# Reshaping a nanobody against a bacterial DUF411 protein

The starting design is a 118-residue nanobody, modelled against strands and loops on one face of a bacterial DUF411 domain-containing protein. All structures and outcomes here come from computational prediction rather than measurement, and real binding may differ.

Target sequence: MVTVYLASLPSVQAAETVDATLYKNPSCRCCDQYAAYLRQYDYEIKVTETPNLRQFKAEHGVPSRLQSCHTMLLDGYVIEGHVPVGVINKLLDERPEIRGVSLPGMPQGSPGMSGQKREPFVIYAITDDEMSIYATD

Starting nanobody: QVQLVESGGGLVQAGGSLRLSCAASGSTSSVDVMGWYRQAPGKERELVAAILTSSGSTYYADSVKGRFTISRDNAKNTVYLQMNSLKPEDTAVYYCAARQFRRGKSYWGQGTQVTVSS

Predicted starting complex, target first:
């Protein structure tokens, strides 16, 4: 009996659902708005409250000057703040050897924030050594 | 408060060079990043190049990589943009900007016109 194996070509497929955990202070409403924003783009976001978010950020390598109101862990990356989904998609496509990315503060008009966007967003790379600019949006 | 004054713009032929300067004054010690943005007519303002004040790390938009160089003179609180191999597509008003992360503030210069003719 001869068994013929059809060799399937390996395909590069984006994950259909990417699980993420967003860590926030209990009263952060913009953090909840950001989670809702990402769910519109097929991200599965678990929202978790933590009693010491600042220590959590330090433990995950987020420099104090790059901090925002929430920290998300996503597929091995740290996503700090209200990072637009296009940058997250770029990050997951490129898979650079960095800890993560940050949009520091809560810029007006960023996802989950109110108001009109007034300037391009600059997203910084979080590394173990020095910070750098990863992308703009 | 941070004040930014640009200079060095002008008219240049394609293939030529210009050097923009941005002198910063005021509360400059709290500035985390300085950069150059540009805005062509009918387009949104875009980041061209930036330099982080703490690390000196630089960023360039893909459209200018290899042609433009940003640098900073810490002693003079001045940021430069060396623009080489200029193309008509580089025609825009160029704005210097400074950002303070913790204060959430951005400061802008008044802009300087760069016009590249063929």

Numbering runs sequentially along each chain, without an antibody numbering scheme.

In CDR1, the nanobody's D32 forms a salt bridge with target R65. In CDR2, L52 lies against target Y124, M131 and S132, S54 hydrogen-bonds to R65, S55 touches E130, and Y59 rests on I133 and T136. In CDR3, F101 nestles among target R65, L66, P104, Y124 and M131, while S106 hydrogen-bonds to E119. Framework residues Y37, L47 and W108 meet target P120, T136 and E119, respectively.

Each step makes replacements in the running best, which begins as this design.

## Step 1: L52K+R102T

Q: Is the prediction a gain, a loss or no change from L52K+R102T?

A: A large loss. L52 sits against target Y124, M131 and S132, whereas R102, in CDR3, only grazes target S64 and R65. The variant has no reliable pose, so its contacts are unknown. Lysine's charge may suit that largely nonpolar patch poorly, but either replacement could be responsible.

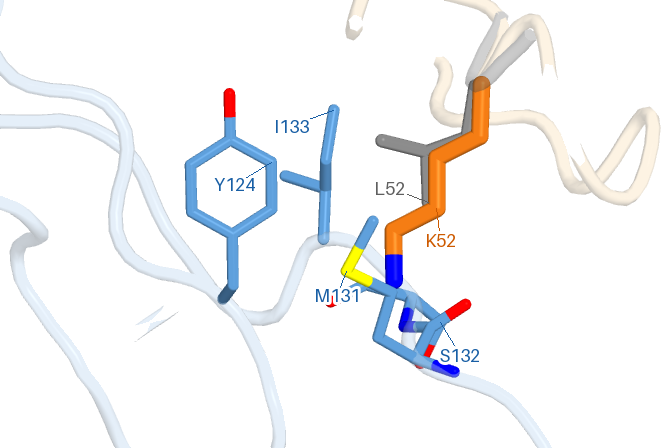
L52K near target Y124, M131, S132 and I133, overlaid on the earlier pose, with the old side chain gray, the new one orange and target residues blue. Here and below, any dashes link polar atoms that lie close in one sampled model; the text goes by what most predictions agree on, which may be fewer bonds.

## Step 2: D32N

Q: Hey, D32N: good idea or bad idea for predicted binding?

A: Bad idea; it drops sharply, and no dependable pose emerges. Asparagine is about the size of aspartate but neutral, so it cannot form the salt bridge with target R65. That suggests the charge itself matters.

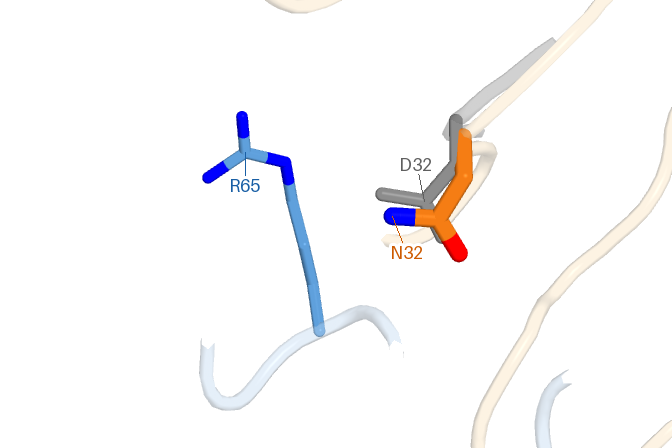
D32N beside target R65.

## Step 3: L52R+R99W

Q: Would L52R+R99W be a step backward for this binder?

A: Yes, predicted binding worsens greatly. A positive charge again replaces the leucine facing target Y124 and M131. Meanwhile, bulky tryptophan replaces CDR3's R99, which only brushes target P104, P107 and E119. With no trustworthy pose, the two effects cannot be separated.

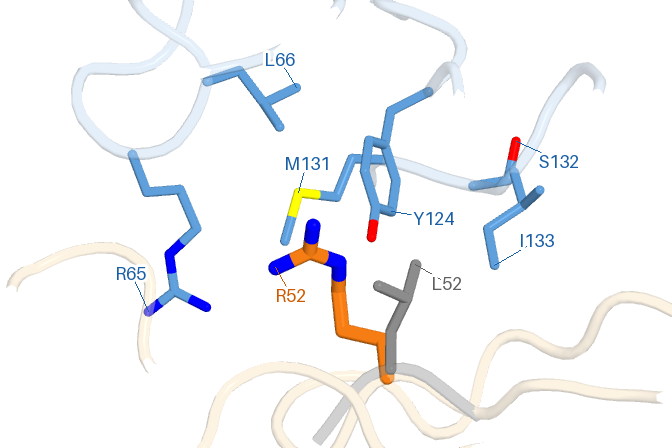
L52R overlaid on the earlier pose, with target R65, L66, Y124, M131, S132 and I133.

## Step 4: D32Q+R102H

Q: Is the D32Q+R102H variant expected to bind better or worse than the running best?

A: Much worse, and its placement is uncertain. R102 has little contact to lose, while glutamine at 32 removes the charge that pairs with target R65. Step 2 makes D32Q the likelier cause, though the histidine may contribute.

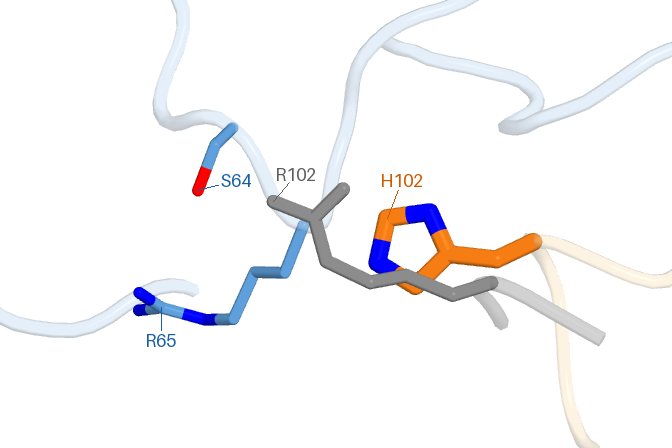
R102H near target S64 and R65.

## Step 5: F101Y

Q: Does F101Y confer improved recognition of the target in the model?

A: No, recognition worsens severely, leaving no convincing pose. F101 is surrounded by target R65, L66, P104, Y124 and M131. Tyrosine adds only a hydroxyl, but this mostly greasy site may offer it neither room nor a hydrogen-bond partner.

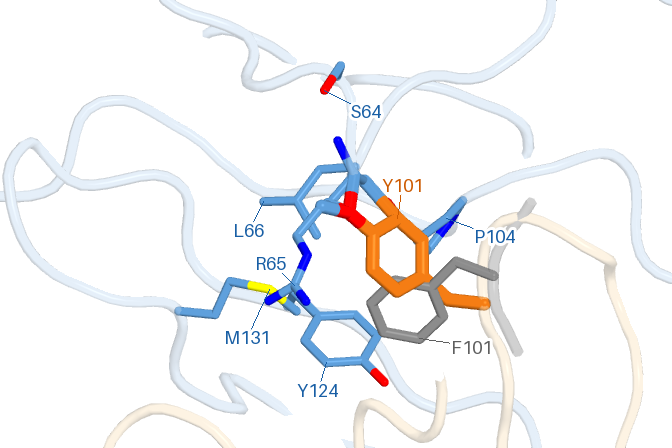
F101Y among target S64, R65, L66, P104, Y124 and M131.

## Step 6: S57P

Q: I only have budget for variants predicted to improve binding. Does S57P qualify?

A: It doesn't; predicted binding goes far down, with no settled pose. S57, in CDR2, only skims target M131 and S132, so its contacts don't explain the loss. Proline restricts the backbone and removes an amide hydrogen, which could distort the loop that also carries L52.

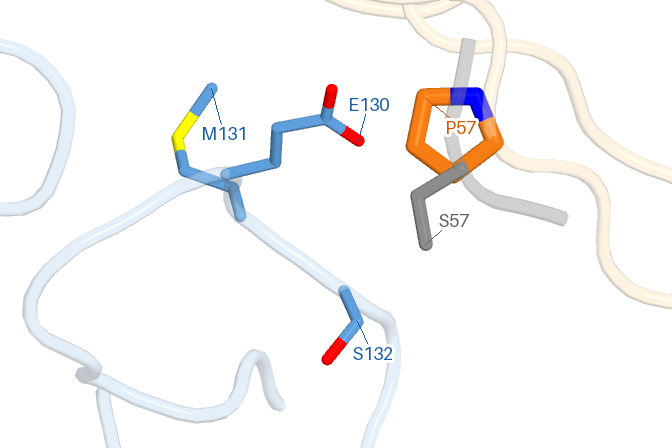
S57P near target E130, M131 and S132.

## Step 7: R102L

Q: Gain, loss or no change in predicted binding from R102L?

A: Gain. Where the arginine only grazes target S64 and R65, leucine settles against R65, although the nanobody's F101 loses contact with target P104. Removing a positive charge next to the positive R65 plausibly relieves repulsion. R102L is carried forward into the running best.

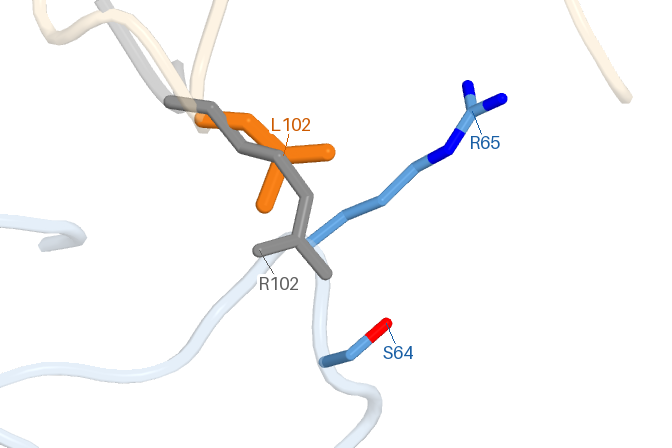
R102L beside target S64 and R65.

## Step 8: L52N+S57D

Q: Hey, what does the model make of L52N+S57D: good idea or bad idea?

A: Bad idea; predicted affinity plunges and the pose is unresolved. Asparagine puts a polar group where leucine covers target Y124 and M131. Aspartate adds a negative charge where S57 lightly touches target E130, itself negative, along with M131 and S132. Either could hurt.

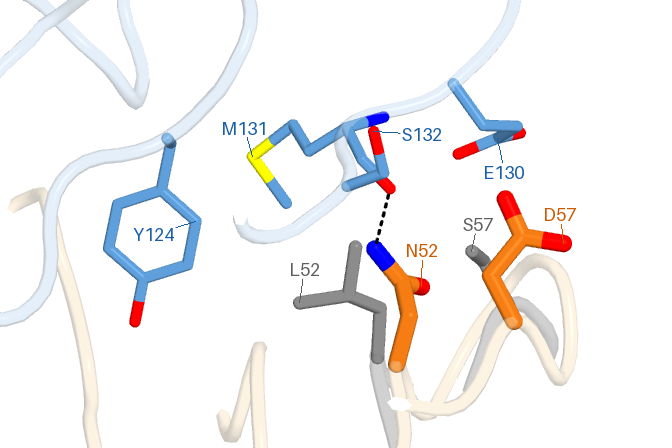
L52N+S57D with target Y124, E130, M131 and S132.

## Step 9: D32S

Q: Would D32S set this binder back?

A: Yes, expected binding worsens a great deal, again without a credible pose. Serine is short and neutral, and cannot replace the salt bridge to target R65. Like asparagine and glutamine, it suggests that polarity alone is not enough here.

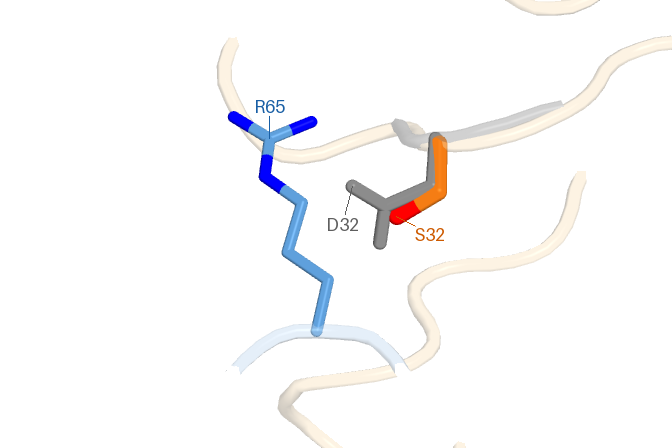
D32S overlaid on the earlier pose, beside target R65.

## Step 10: L52F+L102A

Q: Would the L52F+L102A variant bind better or worse than the running best?

A: Better, according to the prediction. Phenylalanine keeps leucine's contacts with target Y124, M131 and S132 and also reaches I133. Alanine at 102 gives up the contact with R65 and makes no stable new one. Elsewhere, the nanobody's S57 and W108 gain hydrogen bonds to target E130 and E119, respectively.

A broader nonpolar side chain may cover the patch more fully, but neither replacement can be credited alone. Both are carried forward into the running best.

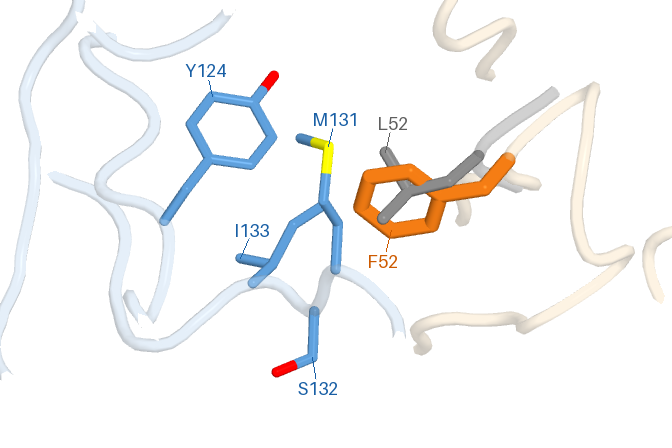
L52F against target Y124, M131, S132 and I133.

## Step 11: F101H

Q: Does F101H improve predicted recognition of the target?

A: No, recognition worsens. Phenylalanine touches target R65, L66, Y124 and M131, while the smaller, more polar histidine holds no lasting contact. Its neighbors move in, with A102 meeting target P104 and Y124 and R103 meeting R65. However, the D32 salt bridge and both hydrogen bonds gained in step 10 disappear. A ring alone seems insufficient at 101.

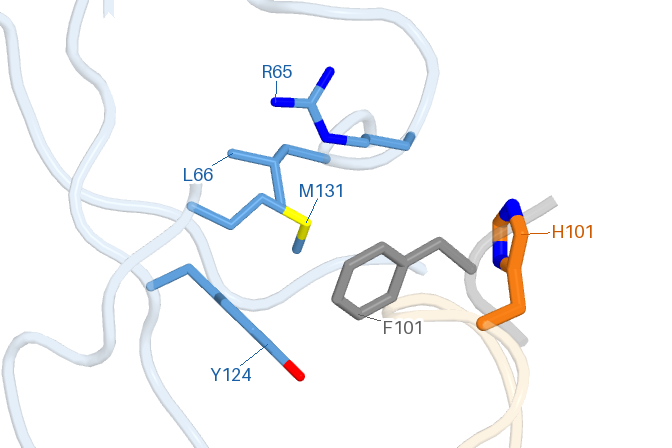
F101H with target R65, L66, Y124 and M131.

## Step 12: F52N+F101D

Q: My budget covers only predicted improvements. Does F52N+F101D qualify?

A: It doesn't; computed binding falls steeply. Both phenylalanines leave the target's Y124 and M131 patch. N52 only brushes target E130 and M131, and D101 hardly reaches R65 despite their opposite charges.

The nanobody shifts, bringing D32 against target M131, A102 against P104, and R99 into a hydrogen bond with Y124, while the hydrogen bonds from S57 and W108 vanish. The new contacts apparently cannot replace the nonpolar packing.

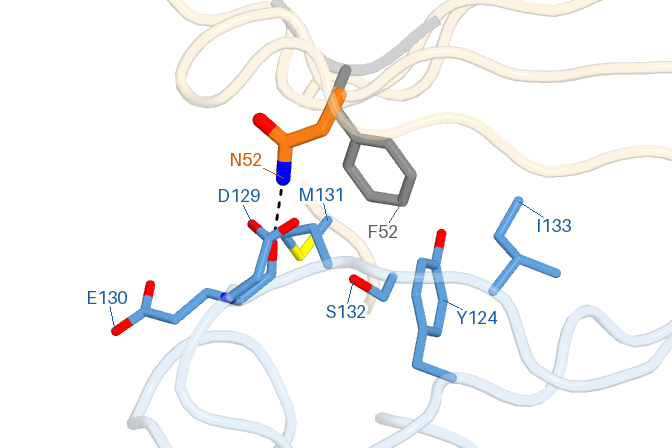
F52N with target Y124, D129, E130, M131, S132 and I133.

## Step 13: F52Y+F101P

Q: Is F52Y+F101P a predicted gain, a loss or no change?

A: A loss. Tyrosine at 52 keeps target Y124 and M131 but lets go of S132 and I133. Proline at 101 touches only target P104, abandoning R65, L66, Y124 and M131. The nanobody's A102 picks up R65, and S55 loses E130. Both replaced positions cover less of the target, so both may contribute.

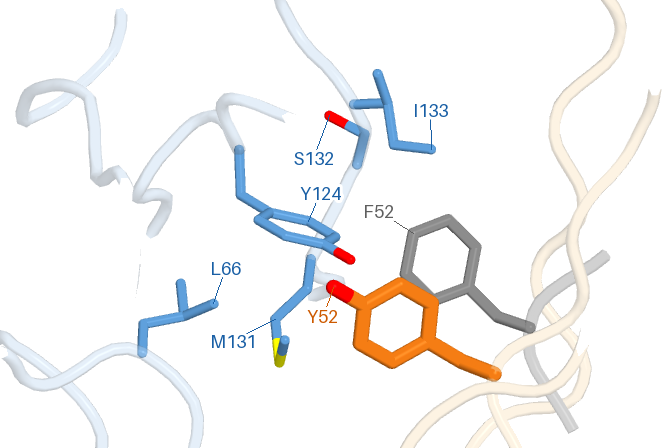
F52Y with target L66, Y124, M131, S132 and I133.

## Step 14: A50E+F52L

Q: Hey, A50E+F52L: good idea or bad idea?

A: Bad idea; predicted binding drops heavily. A50, in CDR2, only grazes target I133, whereas glutamate presses against it and hydrogen-bonds to Y124. Leucine at 52 retains only M131. The nanobody's F101 regains target P104, but L47 loses T136 and S57 loses its bond to E130.

Leucine makes broader contact in earlier designs, so the glutamate may be crowding it or burying a charge at a cost, though this pair cannot establish that.

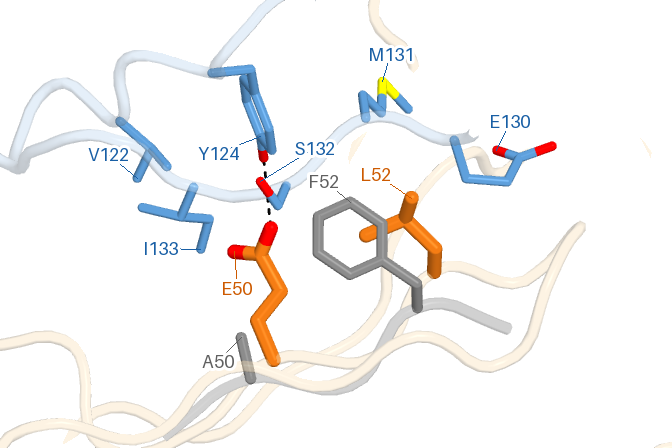
A50E+F52L with target V122, Y124, E130, M131, S132 and I133.

## Step 15: F52Y

Q: Would F52Y by itself be a step backward?

A: Yes, a large one in the prediction. Tyrosine keeps target Y124 and M131, but trades S132 and I133 for R65. The nanobody's D32 loses its salt bridge, S55 loses target E130, and F101 swaps M131 for P104, while V33 and S57 move onto M131.

The extra hydroxyl seems to force a poorer arrangement. The loss is milder alongside F101P in step 13, a reminder that effects need not add up.

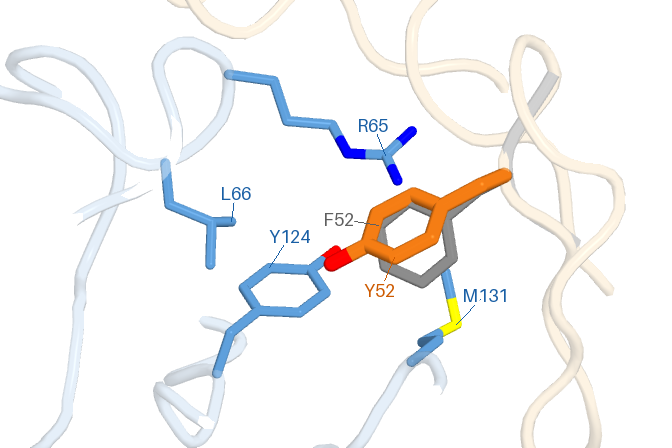
F52Y with target R65, L66, Y124 and M131, with the old binder overlaid on the new pose.

## Step 16: S54T

Q: Is the S54T variant predicted to bind better or worse than the running best?

A: Neither; about the same. Although S54 hydrogen-bonds to target R65 in the starting design, it only grazes R65 in the running best, and threonine makes no consistent contact. There seems to be little to lose here. The running best keeps serine.

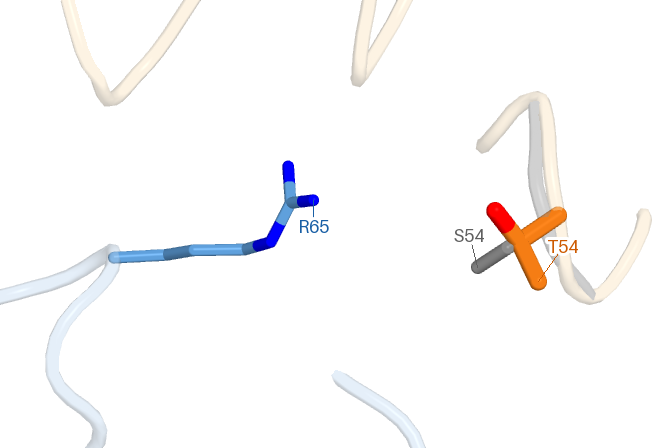
S54T near target R65.

## The final design

The overall best comes from step 10 and differs from the start by L52F+R102A. It is predicted to bind far better than the starting design, with moderate confidence in the modelled interface.

Final nanobody: QVQLVESGGGLVQAGGSLRLSCAASGSTSSVDVMGWYRQAPGKERELVAAIFTSSGSTYYADSVKGRFTISRDNAKNTVYLQMNSLKPEDTAVYYCAARQFARGKSYWGQGTQVTVSS

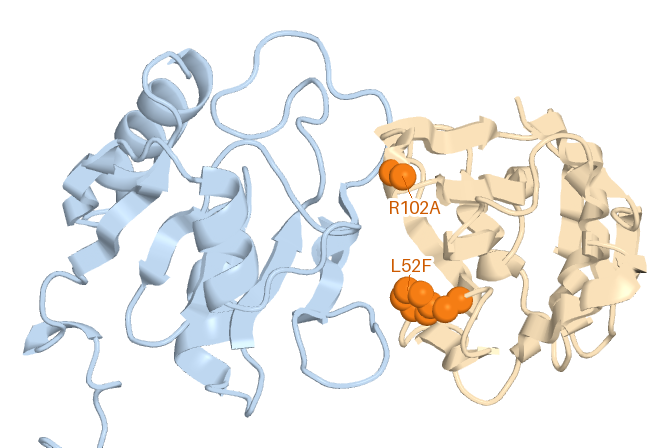
The final complex, with the target pale blue, the nanobody pale orange and the side chains that differ from the start as orange spheres.

## What this target wants from a binder

The predictions favor phenylalanines at nanobody positions 52 and 101, sharing the patch around target Y124 and M131. F52 extends toward S132 and I133, and F101 toward R65 and L66. Leucine is workable at 52, but every variant with a polar or charged residue at either position fares worse, even with tyrosine alone.

Around target R65, the predictions favor aspartate at 32 for the salt bridge, and leucine or alanine over arginine at 102. Neutral replacements at 32 are ones to avoid, as are proline at 57 and, less certainly, aspartate at 57 or glutamate at 50. Position 54 accepts serine or threonine.

The modelled interface is completed by hydrogen bonds from S57 to target E130 and from S106 and W108 to target E119, with Y37 and R45 resting on target P120, L47 on T136, S55 on E130 and Y59 on I133. Apart from S57, these supporting positions are never varied, so their preferences remain open.